The binder covers a patch of strands and loops on a eukaryotic molybdopterin synthase sulfur carrier subunit. The strands present mostly hydrophobic side chains, while the loops add charged and polar groups, a tyrosine and the C-terminal tail. The binder, a 93-residue minibinder, meets this surface with its second and third helices.

Target sequence: MVPWCQVEVLYFAKSAEIAGVRSETISVPQEIKALQLWKEIESRHPGLADVKNQVIFAVRQEYVELGDQLLLLQPGDEIAIIPPISGG

Starting binder sequence: SANLSPEEKAEIKKESKKELKKIKKELKKVKKDDAFIQLMIRAIQLIKLVRDALGEDTKLFKQVVKVMKPMVKRHKPVFKRHIKRDRREHRNQ

Predicted structure:
Amino acid sequence: MVPWCQVEVLYFAKSAEIAGVRSETISVPQEIKALQLWKEIESRHPGLADVKNQVIFAVRQEYVELGDQLLLLQPGDEIAIIPPISGG
Amino acid sequence: SANLSPEEKAEIKKESKKELKKIKKELKKVKKDDAFIQLMIRAIQLIKLVRDALGEDTKLFKQVVKVMKPMVKRHKPVFKRHIKRDRREHRNQ
Repeated sequence: MVPWCQVEVLYFAKSAEIAGVRSETISVPQEIKALQLWKEIESRHPGLADVKNQVIFAVRQEYVELGDQLLLLQPGDEIAIIPPISGG
Repeated sequence: SANLSPEEKAEIKKESKKELKKIKKELKKVKKDDAFIQLMIRAIQLIKLVRDALGEDTKLFKQVVKVMKPMVKRHKPVFKRHIKRDRREHRNQ
């Protein structure tokens, strides 16, 4: 059994509109690939698929490429989804 | 898709070089956090496009990665301020 932890997902601008909340707490495996973490978030808010290629995905305020990078999460970690803010 | 024609690859290369020049010019004069975030997103999109269409061993990919390096050095305090501002501005919503 992989340990799970609670992390906070922060949604900005268009991603907050899609999610319907500005933040939420989710429970995810503590050890998880970045793309898989995105898919967990996307499963909760399917409209995020439309902006997947338009957002910065950040963990603990650091940019993370959505791919096979393995993340080691800790309780209370912040996952930020940051789309473009201007225009649009 | 991975099955791009040589003509499609050439067009992507041409447009990517043009976009890279624009990003470099804007990065030199960017002052506001929101504008920096937009530039970083454009650079990330360009890295993905060049990697997927042309490959990681190309000169252009290496040039885009090089432009991304100063953004990576600057981004953490920008993101921290952006998150703090958003929470303050939307606390009562």

All structures here are computer models, and every effect on binding is predicted from them rather than measured. Each step makes one replacement in the template, meaning the best binder so far, beginning with the starting sequence.

## Step 1: I47->H

The replacement I47->H, in helix 2, is predicted to strengthen binding greatly, and the variant becomes the template. Isoleucine has no steady contact with the target, histidine only grazes target E65, and binder M68 loses contact with target Y63. A polar residue may suit this acidic neighborhood better, but the contacts do not explain so large a gain.

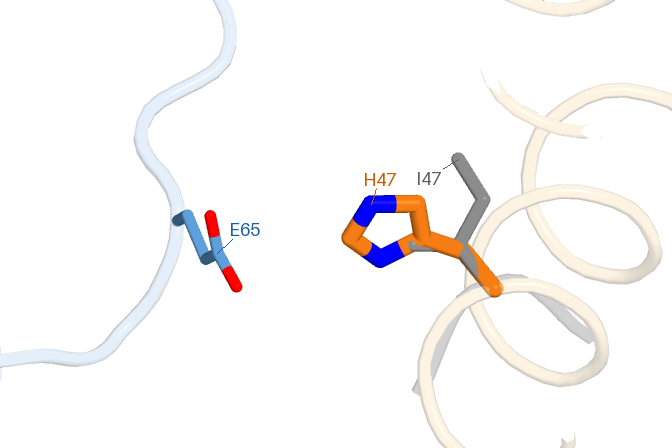
I47->H beside target E65, with the old side chain in gray, the new one in orange and the target in blue. Each close-up shows one of several predicted models, with close polar atoms joined by dashes; some don't hold up in repeat predictions, and the text doesn't count them.

## Step 2: Q38->N

With Q38->N in helix 2, the binder outperforms the template in silico, and the change is carried forward. Glutamine merely brushes target S86. The shorter asparagine rests against target P84 and I85 and hydrogen-bonds to the I85 backbone, while binder I37 shifts from target I82 to I85. The shorter reach probably places the amide where the tail's backbone can use it.

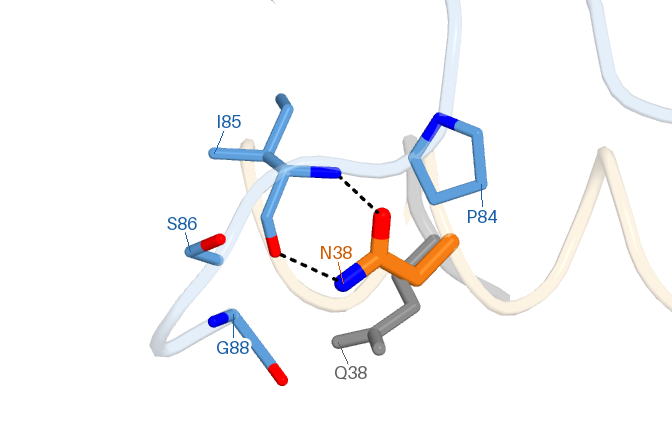
Q38->N with target P84, I85, S86 and G88.

## Step 3: H82->L

In helix 3, H82->L is predicted to strengthen binding and joins the template. Leucine keeps histidine's contacts with target F12 and I82 but gives up target I85, against which binder N38 also stops packing. Binder A35 now reaches target G88, and binder I83 reaches target L10. A fully nonpolar side chain plausibly suits these hydrophobic strand residues better than an imidazole does.

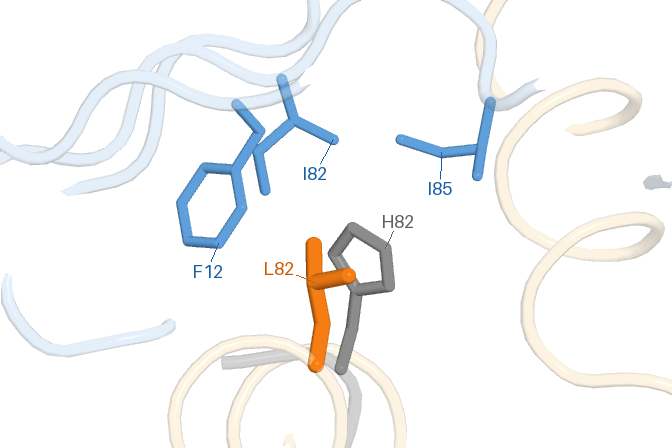
H82->L with target F12, I82 and I85.

## Step 4: Q45->V

Predicted binding is about the same after Q45->V in helix 2, so the template keeps glutamine. Valine cannot form glutamine's hydrogen bond to the backbone of target N53, and it only skims target N53 and Q54. That bond seems to add little, perhaps because water can satisfy the same groups.

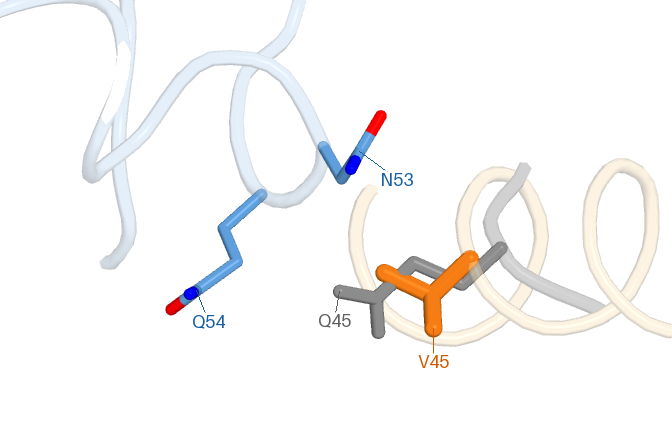
Q45->V beside target N53 and Q54.

## Step 5: F79->L

The helix 3 variant F79->L performs on a par with the template in silico and is not adopted. Phenylalanine spans target I56, A58, Q61, Y63 and I82, of which leucine retains only I56 and I82. Meanwhile, binder I41, I44 and Q45 gain contacts with target V55, I56 and Q54, respectively, which may offset the loss.

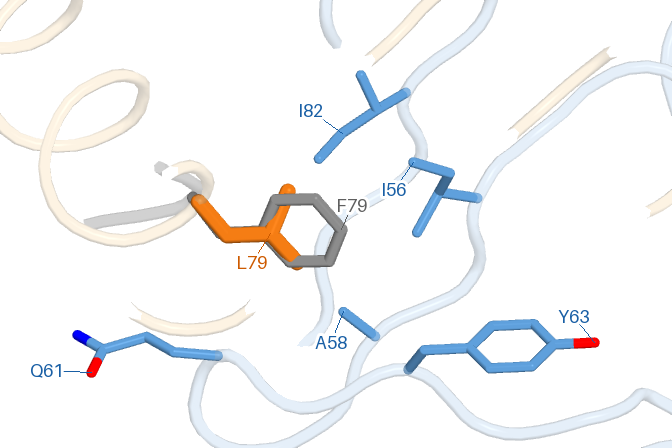
F79->L among target I56, A58, Q61, Y63 and I82.

## Step 6: D86->I

D86->I, in helix 3, is predicted to weaken binding, so aspartate stays. Both side chains touch target F12, but only aspartate forms a salt bridge with target R22. Losing that charge pair is the likely cost, despite new contacts from binder I44 to target I56 and from binder I83 to target Q61.

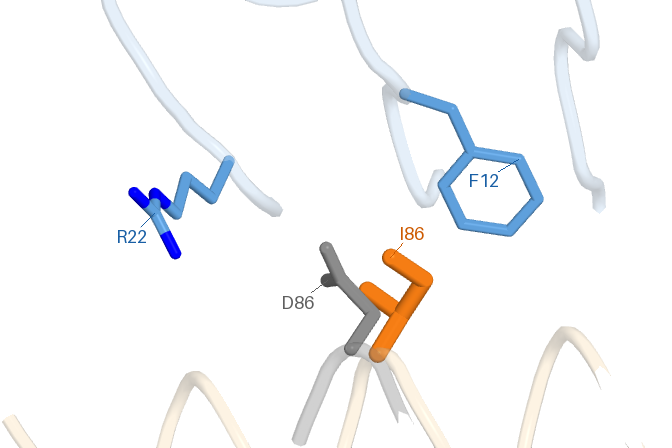
D86->I with target F12 and R22.

## Step 7: H90->F

Near the end of helix 3, H90->F leaves predicted binding essentially unchanged, and the template stands. Histidine lies against target R22 and hydrogen-bonds to it. Phenylalanine preserves the contact without the bond, suggesting that the bond matters little.

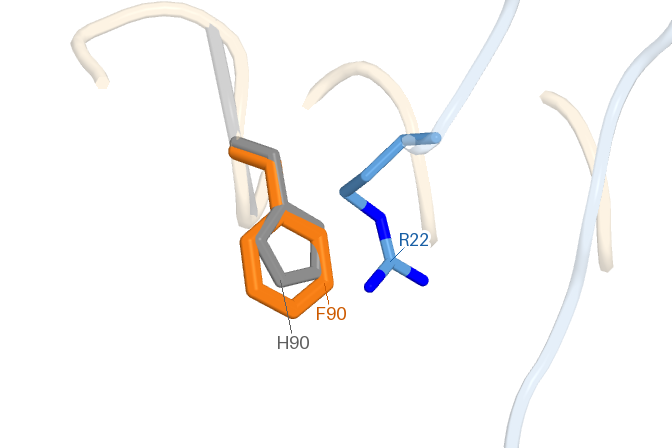
H90->F beside target R22.

## Step 8: I44->S

A binder carrying I44->S in helix 2 underperforms in silico and is set aside. Serine trades isoleucine's nonpolar contact with target Y63 for a hydrogen bond to it. Binder N38 also loses a hydrogen bond to the backbone of target G88, and binder R87 its salt bridge with target E8. The tyrosine appears better served by hydrophobic cover, though the distant losses may contribute.

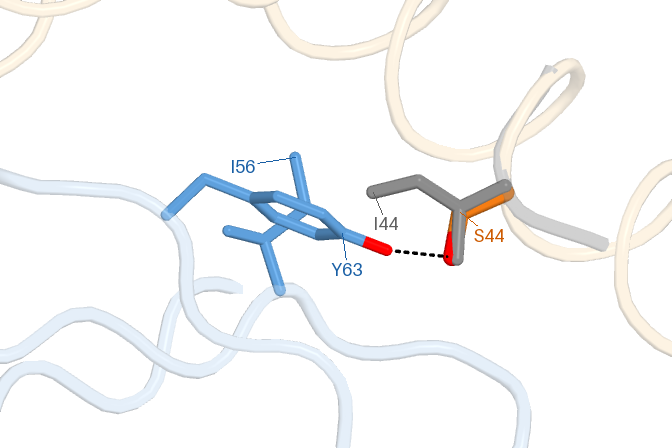
I44->S with target I56 and Y63.

## Step 9: H90->E

H90->E roughly matches the template in silico and is not kept. Glutamate might be expected to pair with target R22, yet it touches the arginine without a salt bridge and without histidine's hydrogen bond. A backbone hydrogen bond appears between binder D86 and target R22. Placing opposite charges near each other does not guarantee a gain.

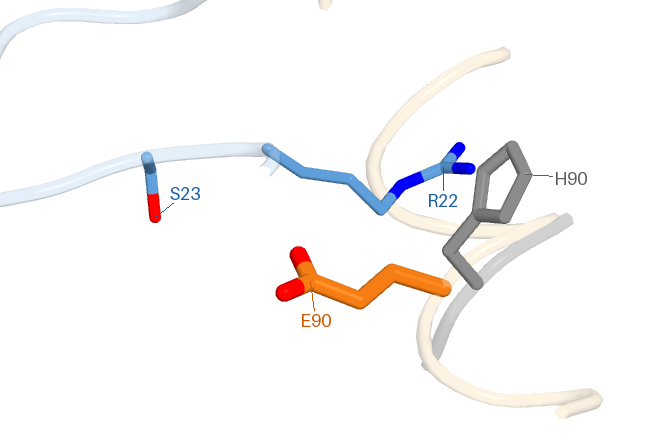
H90->E near target R22 and S23.

## Step 10: I41->F

Binding is predicted to weaken with I41->F in helix 2, and the template retains isoleucine. That residue nestles among target Q54, I56, P83 and P84, whereas phenylalanine misses P83. Binder A35 and N38 both lose hold of target G88, although N38 gains packing with target I85 and binder I44 with target I56. The ring may be too bulky to let the tail settle as before.

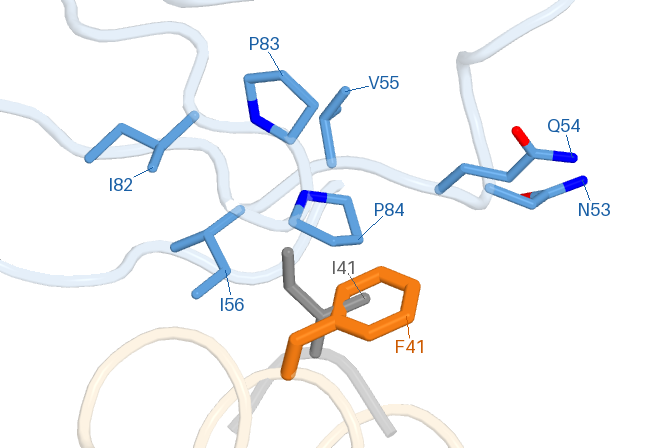
I41->F amid target residues including Q54, I56, P83 and P84.

## Step 11: D34->N

Early in helix 2, D34->N makes no appreciable difference to predicted binding, so aspartate remains. Either residue leans on target I85. Asparagine adds a hydrogen bond to the backbone of target S86 while binder N38 loses its bond to target G88, possibly an even exchange along the tail.

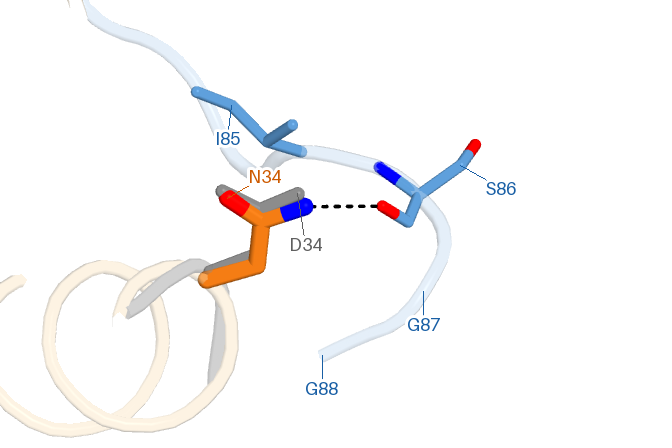
D34->N alongside target I85, S86, G87 and G88.

## Step 12: H90->R

The H90->R variant comes out about level with the template in silico and is not taken up. Arginine still touches target R22, now bringing like charges together, and hydrogen-bonds to target S23 instead. Binder E89 gains a salt bridge with target R22 as binder R87 loses its bridge with target E8. These shifts may cancel, or may simply count for little.

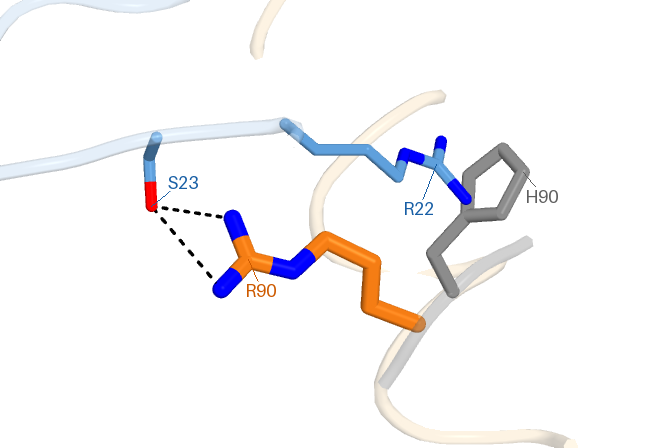
H90->R near target R22 and S23.

## Step 13: I37->F

I37->F, in helix 2, underperforms the template in silico and is dropped. Isoleucine touches target I85, and phenylalanine extends to target I56 and I82 as well. However, binder I41 loses target Q54 and P83, and binder A35 loses target G88. The larger side chain seems to win its contacts at its neighbors' expense.

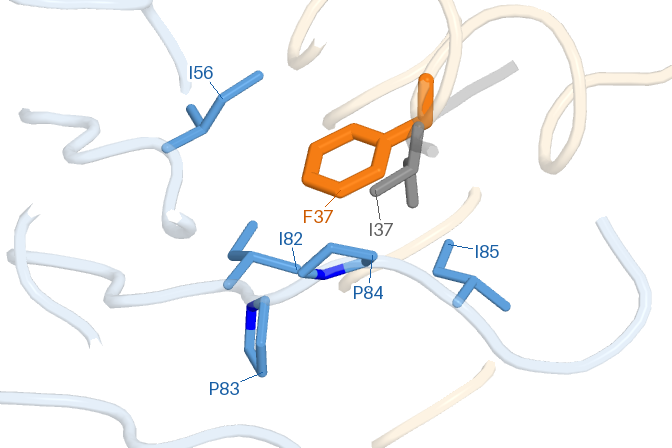
I37->F with target I56, I82, P83, P84 and I85.

## Step 14: H47->K

Predicted binding holds steady with H47->K, and histidine stays in the template. Lysine turns a glancing contact with target E65 into a salt bridge, to no evident benefit. Taken with step 1, this suggests that having a polar residue in place of isoleucine matters more than pairing with the glutamate.

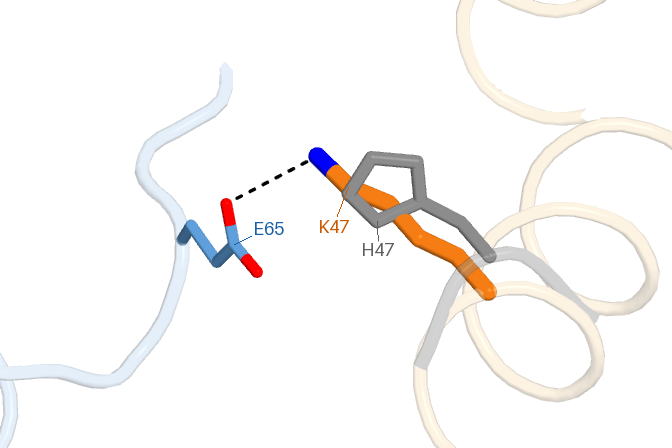
H47->K beside target E65.

## Step 15: M40->Y

In helix 2, M40->Y is about neutral in silico, leaving the template as it is. Tyrosine covers target I56 and Y63 just as methionine does. Around it, binder I44 and K48 gain contacts with target I56 and E65, while binder I41 and H75 lose packing with target Q54 and Y63. The site apparently accepts either large side chain.

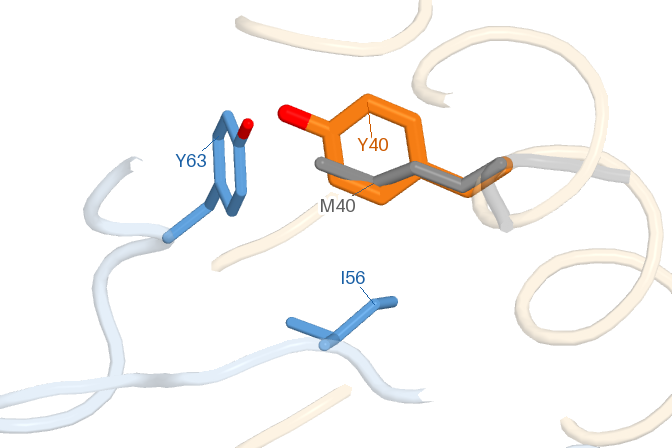
M40->Y with target I56 and Y63.

## Step 16: H90->Q

H90->Q is predicted neither to strengthen nor to weaken binding appreciably, and it is not retained. Glutamine stays against target R22 without histidine's hydrogen bond, and binder E89 forms a salt bridge with that arginine. Aromatic, acidic, basic and neutral polar replacements fare alike here, which points to a permissive position.

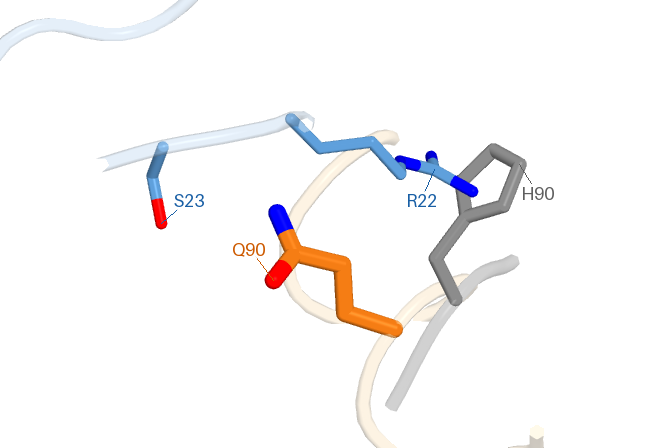
H90->Q near target R22 and S23.

## Step 17: I41->Q

With I41->Q, the binder underperforms in silico by a wide margin, so isoleucine is kept. Glutamine still touches target I56 and P84 and hydrogen-bonds to the backbone of target I82 and P83. It no longer packs against target Q54 or P83, and binder N38 loses its bond to target G88. Together with step 10, this implies a need for both nonpolar character and the proper shape, which new hydrogen bonds do not replace.

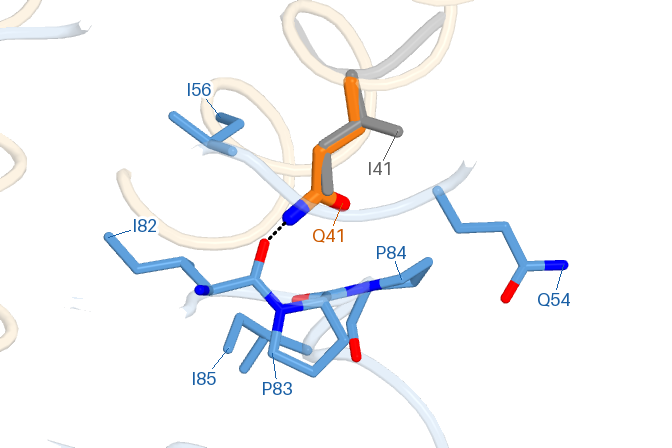
I41->Q among target Q54, I56, I82, P83, P84 and I85.

## Step 18: F79->R

F79->R is predicted to weaken binding and does not enter the template. Arginine keeps contact with target Q61 and I82 and hydrogen-bonds to the Q61 backbone, but leaves target I56, A58 and Y63. Nearby, binder H75 loses target E62 and its bond to the backbone of target Y63. Since leucine is tolerated here, the likely problem is a charge on a hydrophobic patch rather than the missing ring.

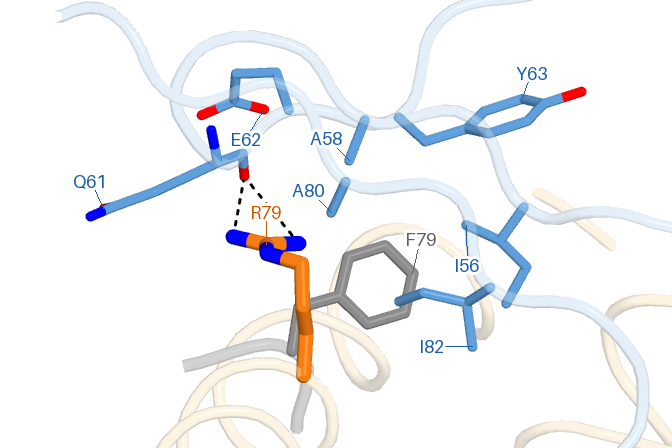
F79->R amid target residues including I56, A58, Q61, Y63 and I82.

## The resulting binder and what the target favors

The best design overall carries I47->H/Q38->N/H82->L. It far outperforms the starting binder in silico, and its interface is modelled with confidence.

Final binder sequence: SANLSPEEKAEIKKESKKELKKIKKELKKVKKDDAFINLMIRAIQLHKLVRDALGEDTKLFKQVVKVMKPMVKRHKPVFKRLIKRDRREHRNQ

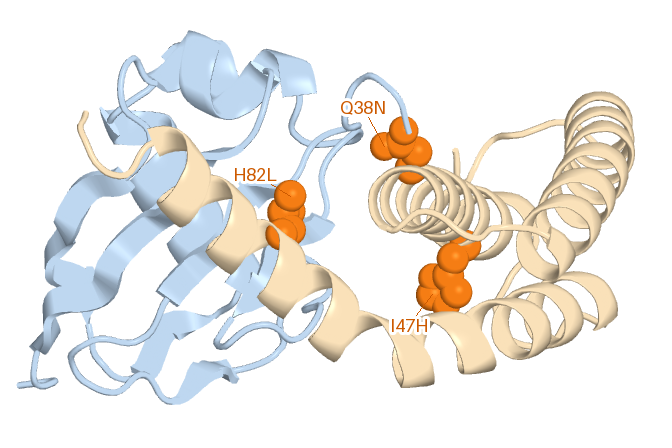
The whole final complex, with the target in pale blue, the binder in pale orange and the side chains from I47->H/Q38->N/H82->L as orange spheres.

The predictions favor a hydrophobic center, in which binder positions 40, 41, 44, 79 and 82 cover target F12, I56, Y63, I82 and the tail's prolines. Isoleucine is preferred at binder positions 41 and 44, and also at 37 beside the tail, while leucine is preferred at 82. There is more freedom at 40, which takes methionine or tyrosine, and at 79, which takes phenylalanine or leucine.

Around that center, they favor a short amide at binder position 38 to engage the tail's backbone, aspartate at 86 to pair with target R22, and histidine or lysine rather than isoleucine at 47. Binder positions 34, 45 and 90 tolerate the replacements tried.

The changes to avoid, by these predictions, are aromatic bulk at binder position 37 or 41, polar or charged side chains at 41, 44 or 79, and a hydrophobic residue in place of the acid at 86. An added hydrogen bond is not expected to repay the loss of well-fitted nonpolar contact at the center of this surface.